The target is a tetratricopeptide repeat protein from Enterococcus.

Target sequence: MDKYLLNSTYIPLLISAKSCLEKRDFYLANKKILSAIHACFDRPEAYNLLGICYELQGKRKEAIKYFRISYFYDQSFVPASVNLQRIIENINKEIDFGI

Starting binder: PPKKKKLSKKTLKKLKKLAKKAKKLKKKKGGTEEDEDKELELIEKGLELIGDYFDSLKPPDDPNYPPPYMKPDPYVKIVVKAFKELYNILREQ

Predicted structure:
């Protein structure tokens, strides 16, 4: 793993993307999330945020796809499992941003 | 099963087409920000293909299909490797 890209690019982009999601700026959130994936493609956090981005837009099918990709890359990453179960079973529980 | 093999071949074809587009994008002259936007579009298209393939692996008739119900499938590694090839092309330049 490239620790420089993780700390200098990936994590800051995730933090910025979460802020965008909280403000419901989905276009900017999407660009920041995809930029994070461009920096580190095999970590689960960005895919979890991408799922949330689509969920907040009411695009349930897309959200499920990205939560599953997050789970594929790290089966121990609890936030993706929580979000996926919540959306599939329609559980009234808070979104887990995972960051 | 033959259906999973056929679906993985279709997904692989589409990912290889995206990789060819990525190679063309990296060879042409252009501004860094415009090129990055186009690269992000290719990443997202690749992710849509991966997500559609993962959807095809869920058990049929299971409305409560939570993770980690994605069953082992030998073609998953092949499909993900094809996406990694797209990623590697976009990262090289």
């Amino acid at each position: 793993m490239d620790k420089y890209l993780l700390n200098s690019t990936y994590i800051p982009l995730l933090i910025s993307a979460k802020s965008c999601l909280e403000k419901r700026d989905f276009y900017l959130a999407n660009k920041k999330i995809l930029s994070a994936i461009h920096a580190c493609f095999d970590r689960p956090e960005a895919y979890n945020l991408l799922g949330i981005c689509y969920e907040l837009q009411g695009k349930r099918k897309e959200a499920i796809k990205y939560f599953r990709i997050s789970y594929f890359y790290d089966q121990s990453f609890v936030p993706a499992s929580v979000n996926l179960q919540r959306i599939i079973e329609n559980i009234n529980k808070e979104i887990d941003f995972g960051i | 099963p033959p259906k999973k093999k056929k679906l993985s071949k279709k997904t692989l074809k589409k990912l290889k087409k995206l990789a060819k587009k990525a190679k063309k994008l990296k060879k042409k002259k252009g501004g860094t920000e415009e090129d990055e936007d186009k690269e992000l579009e290719l990443i997202e298209k690749g992710l849509e293909l991966i997500g559609d393939y993962f959807d095809s692996l869920k058990p049929p008739d299971d409305p409560n299909y939570p993770p980690p119900y994605m069953k082992p499938d030998p073609y998953v590694k092949i499909v993900v490797k094809a996406f990694k090839e797209l990623y590697n092309i976009l990262r090289e330049q």

Every structure and binding outcome here comes from a computed prediction, and none has been measured.

What does Leu40Tyr do to the starting design? Leu40, in the binder's second helix, rests against the target's Leu34. Predicted affinity decreases sharply. The tyrosine lies against target Ser35 instead, and binder Leu47 loses touch with target Tyr66. The larger, more polar ring probably fits this spot less well than leucine.

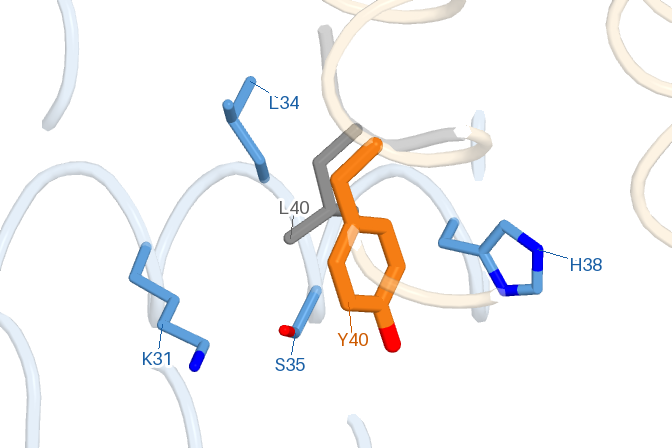
Leu40Tyr beside target Lys31, Leu34, Ser35 and His38, with the old side chain gray, the new one orange and target residues blue. These views use one predicted model apiece and draw its polar contacts as dashes; only those that persist from model to model count as bonds in the text.

How does Glu44Asp + Phe83Tyr fare? Glu44 hydrogen-bonds to the target's Asn30 and Tyr54 and touches Leu34, while Phe83, in the binder's third helix, leans on target Phe41. The pair is predicted to be deleterious. Asp44, presumably too short, keeps only the Leu34 contact, and Tyr83 trades Phe41 for a hydrogen bond to target Tyr47. Either edit could be responsible.

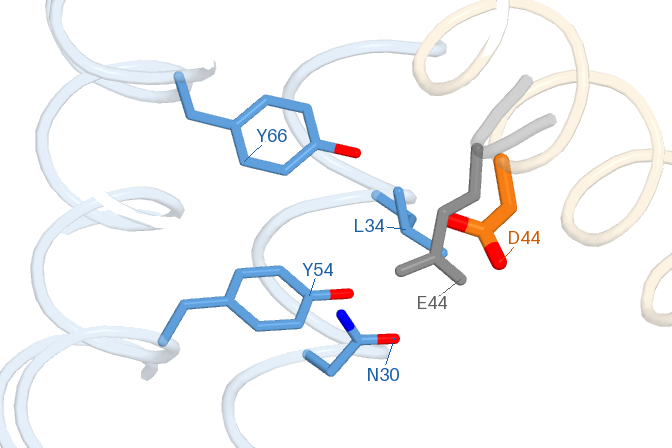
Glu44Asp with target Asn30, Leu34, Tyr54 and Tyr66.

What about Glu36Arg + Leu90Phe? Glu36 only grazes the target's Ser35, as Leu90 does His38. This candidate comes out behind in the prediction. Arg36 finds no lasting partner, while Phe90 settles against His38 and binder Val80 reaches target Tyr73. These contacts do not explain the decline.

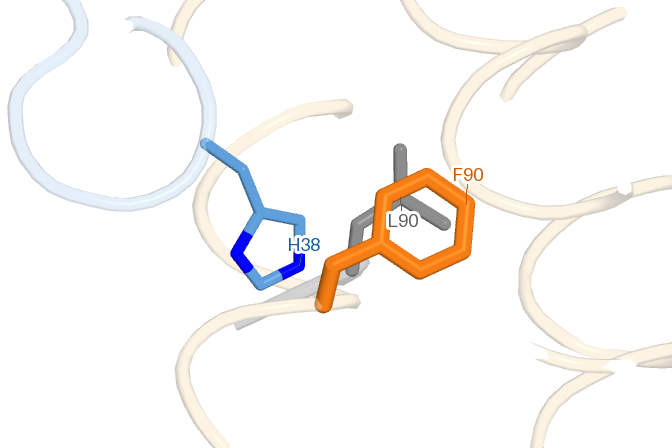
Leu90Phe with target His38.

What follows from Ile43Ala + Lys58Arg? Ile43 sits against the target's His38, and Lys58, in a binder loop, lies near the similarly charged target Arg68. The candidate is far inferior by the score. Ala43 no longer holds a contact, and Arg58 presses its positive charge against Arg68. Lost packing and repulsion may both contribute.

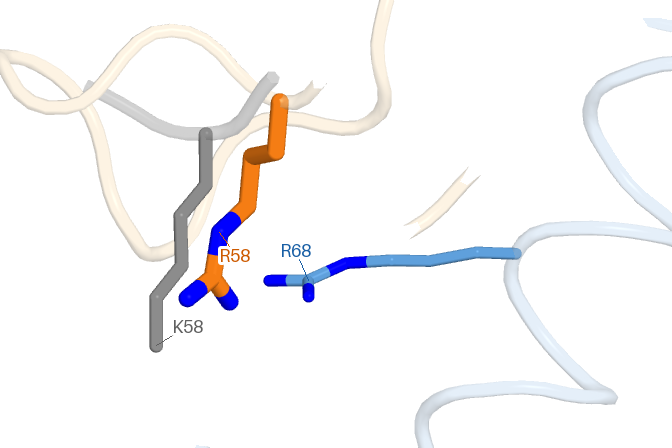
Lys58Arg with target Arg68.

How does the binder respond to Glu39Asp + Leu47Arg? Glu39 hydrogen-bonds to the target's His38, and Leu47 nestles against target Tyr47 and Tyr66. Predicted affinity decreases steeply. The model cannot place the binder reliably, so the new contacts are unknown. Burying a charge in a hydrophobic patch is a plausible cause, though the shorter side chain at 39 may share the blame.

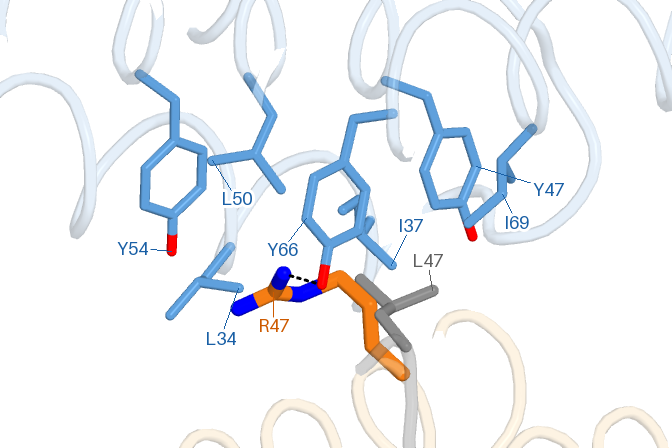
Leu47Arg with target Leu34, Ile37, Tyr47, Leu50, Tyr54, Tyr66 and Ile69.

And Leu47Ile? This replaces the same leucine, which touches the target's Tyr47 and Tyr66. The edit is predicted to be beneficial, and the candidate becomes the baseline. Isoleucine keeps both tyrosines and also reaches target Ile37 and Leu50. It is equally hydrophobic but branches nearer the backbone, a shape that seems to fill this patch better.

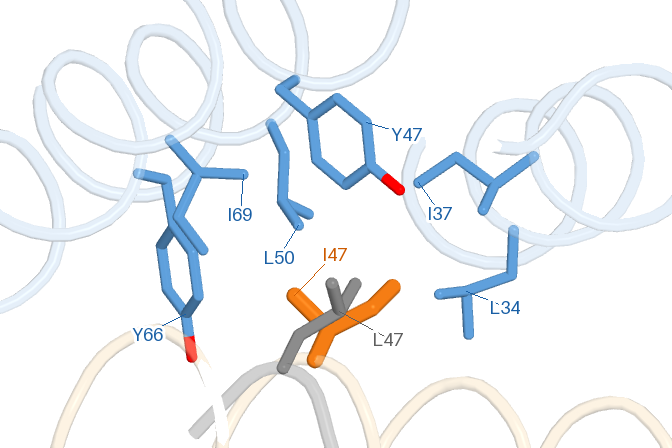
Leu47Ile with target Leu34, Ile37, Tyr47, Leu50, Tyr66 and Ile69.

What comes of Ile50Val + Asp52Thr? Binder Ile50 touches the target's Ile69, and Asp52 forms a salt bridge with target Lys65. The pair is predicted to be neutral, so the baseline stays. Valine still meets Ile69 and threonine hydrogen-bonds to Lys65, so each apparently does enough of the old job.

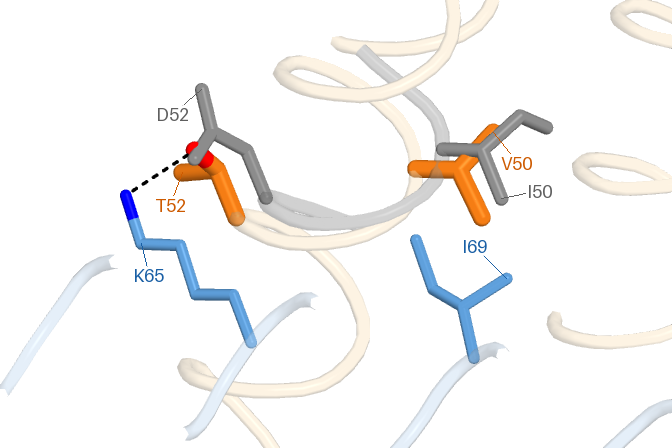
Asp52Thr and Ile50Val with target Lys65 and Ile69.

Does Tyr65Asp + Met70His make a difference? In the binder's loop, Tyr65 brushes the target's Arg68 and Ile88, and Met70 rests on target Phe72. Predicted affinity is essentially unchanged, and neither edit is kept. The new residues make no lasting contact, but binder Pro67 and Tyr69 gain target Tyr71 and Arg68, respectively. The loop may simply rearrange to compensate.

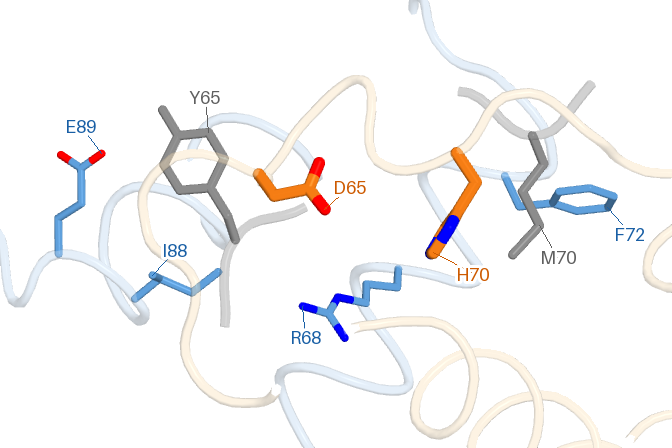
Met70His and Tyr65Asp with target Arg68, Phe72, Ile88 and Glu89.

Where does Ile50Val + Phe54Leu + Asp55Arg lead? Ile50 and Phe54 share the target's Ile69, Phe54 also covers Phe72, and Asp55 pairs with target Arg68. The candidate comes out far behind in the prediction. Val50 now loses contact, Leu54 keeps both partners, and Arg55 puts a positive charge next to Arg68. Turning attraction into repulsion is the likeliest cause, although thinner packing could add to it.

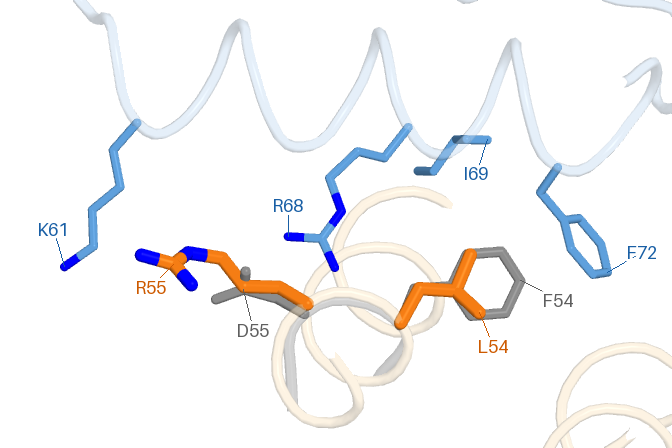
Phe54Leu and Asp55Arg with target Lys61, Arg68, Ile69 and Phe72.

What is the effect of Tyr87Lys? Tyr87, in the binder's third helix, lies against the target's Phe41 and hydrogen-bonds to the backbone of target Ala39. The edit is predicted to be strongly deleterious. Lysine touches His38 and Phe41 but lacks that hydrogen bond, and binder Leu90 loses its backbone bond to His38. A flexible, charged chain is probably a poor substitute for a rigid ring with a well-placed hydroxyl.

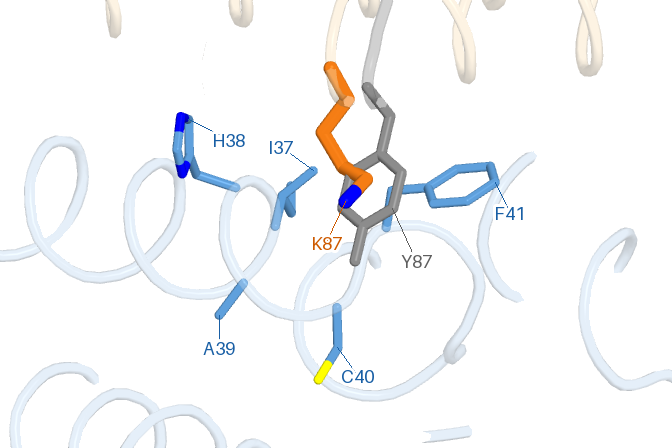
Tyr87Lys with target Ile37, His38, Ala39, Cys40 and Phe41.

How does Glu36Phe + Tyr69Pro compare? In the baseline, neither Glu36 nor the loop residue Tyr69 has a stable hold on the target. Predicted affinity increases, and both edits are carried forward. Phe36 lies across target Ser35 and His38, binder Leu40 also reaches His38, and Pro69 just skims target Tyr71. The added packing around His38 is a likely reason, but proline may also help by stiffening the loop.

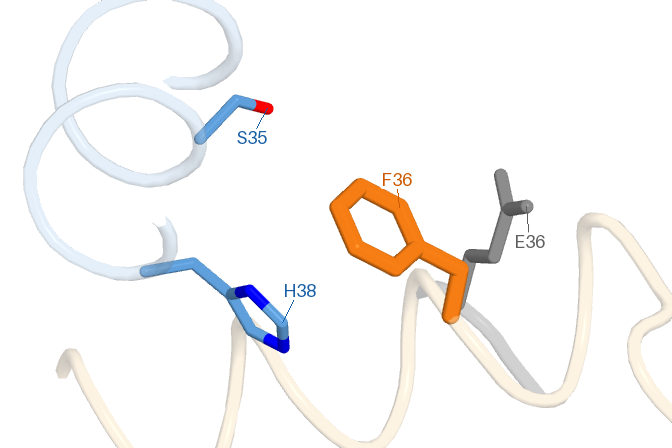
Glu36Phe with target Ser35 and His38.

What happens with Pro63His? This loop proline has only a glancing contact with the target's Ile88. The candidate is level with the baseline by the score and is set aside. Histidine touches Ile88 just as lightly, suggesting that this position contributes little.

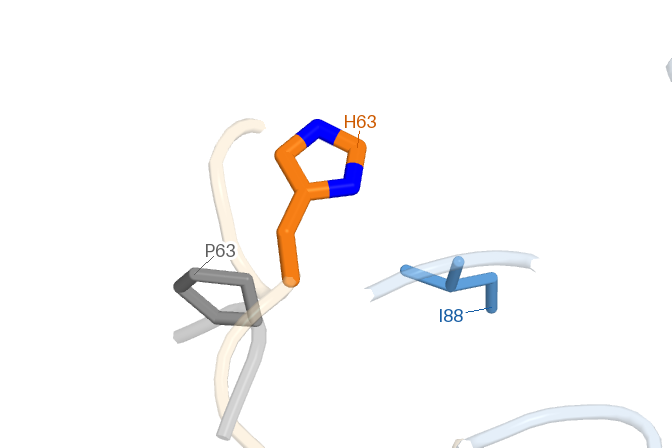
Pro63His with target Ile88.

And with Phe36Tyr? Phe36 covers the target's Ser35 and His38. The edit is predicted to be neutral, so phenylalanine stays. Tyrosine keeps the His38 contact and hydrogen-bonds to Ser35. The ring appears to be what counts, with the new bond perhaps only replacing one to water.

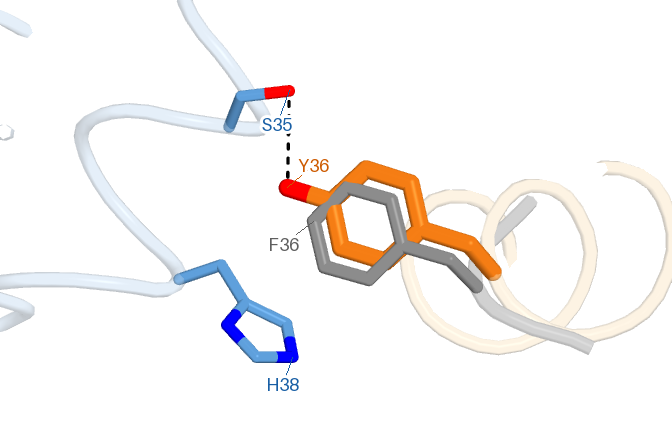
Phe36Tyr with target Ser35 and His38.

What does Phe83Ser bring? Phe83 sits against the target's Phe41. This candidate is much inferior by the score. Serine has no persistent contact with the target and probably leaves a gap beside Phe41. The earlier tyrosine also lost Phe41, so that particular ring pairing seems to matter more than bulk alone.

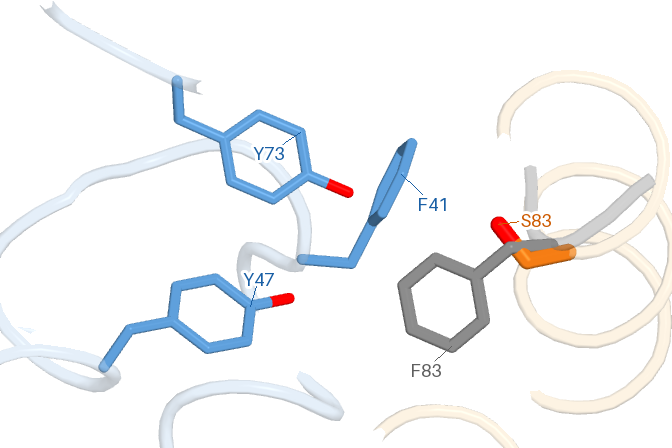
Phe83Ser with target Phe41, Tyr47 and Tyr73.

How does Ile43Leu + Glu44Gln + Val80Met turn out? In the baseline, Ile43 touches the target's Ile37 and His38, Glu44 touches only Leu34, and Val80 meets Phe72. The candidate comes out ahead in the prediction and becomes the baseline. Leu43 keeps the same partners, Gln44 adds a hydrogen bond to target Tyr54, and the longer Met80 spans Phe72 and Tyr73. Binder Tyr87 and Leu90 also regain hydrogen bonds to His38. The gain may be shared, and no single edit can be credited.

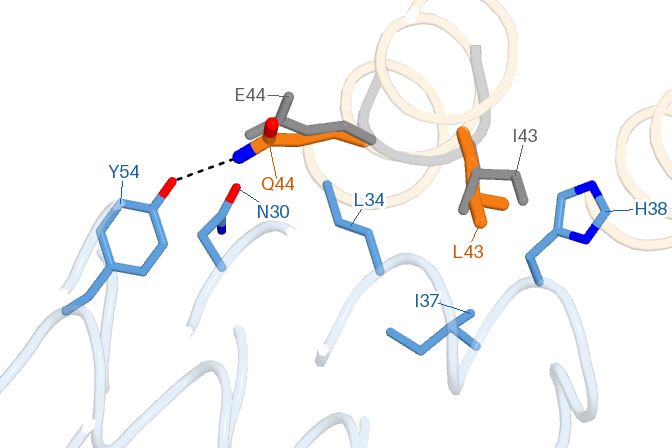
Ile43Leu and Glu44Gln with target Asn30, Leu34, Ile37, His38 and Tyr54.

What does Met70Ile change? The loop methionine now rests against the target's Gln75. Predicted affinity holds about steady, and the edit is not kept. Isoleucine leaves Gln75 and merely brushes target Arg68. As with the earlier histidine, little seems to depend on this side chain.

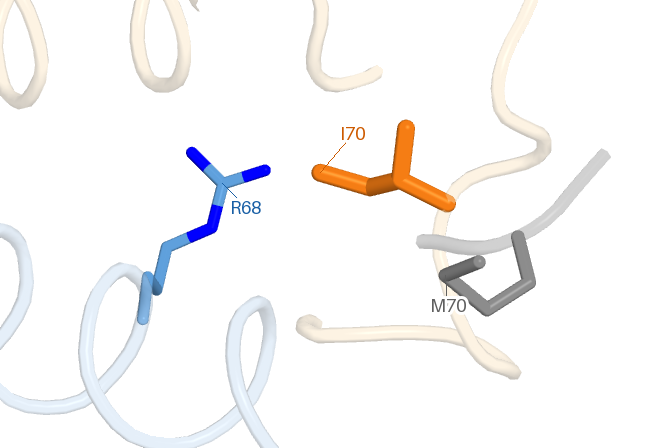
Met70Ile with target Arg68, the old binder superimposed on the new pose.

Which design is best overall? It carries Glu36Phe + Ile43Leu + Glu44Gln + Leu47Ile + Tyr69Pro + Val80Met. It is far superior to the starting design by the score, and its interface is predicted with confidence.

Final binder: PPKKKKLSKKTLKKLKKLAKKAKKLKKKKGGTEEDFDKELELLQKGIELIGDYFDSLKPPDDPNYPPPPMKPDPYVKIVMKAFKELYNILREQ

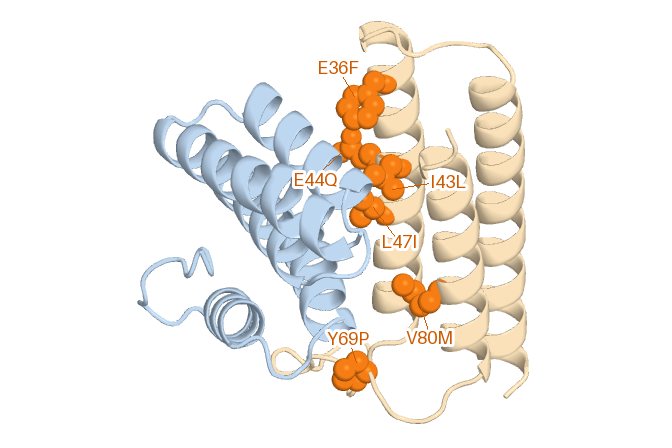
The whole final complex, with the target pale blue, the binder pale orange and side chains that differ from the start as orange spheres.

What does this target want from a binder? The predictions favor close hydrophobic packing from the second and third helices. The clearest preferences are isoleucine at binder position 47, against target Ile37, Tyr47 and Tyr66; leucine at 40, against Leu34; and Phe83 and Tyr87 around target Phe41, with Tyr87 also bonding to the nearby backbone. Evidence from combined edits supports an aromatic ring at 36 and a sizeable aliphatic side chain at 43 around target His38, glutamine at 44 to reach Tyr54, and methionine at 80 over Phe72 and Tyr73. Binder positions 50 and 54 supply hydrophobic cover for target Ile69, while Asp55 and a polar residue at 52 complement Arg68 and Lys65.

The predictions disfavor tyrosine at binder position 40, serine at 83 and lysine at 87. Less certainly, they argue against shortening 43 or 44, placing a charge at 47, or adding positive charge near target Arg68. Binder loop positions 63, 65 and 70 appear tolerant of change.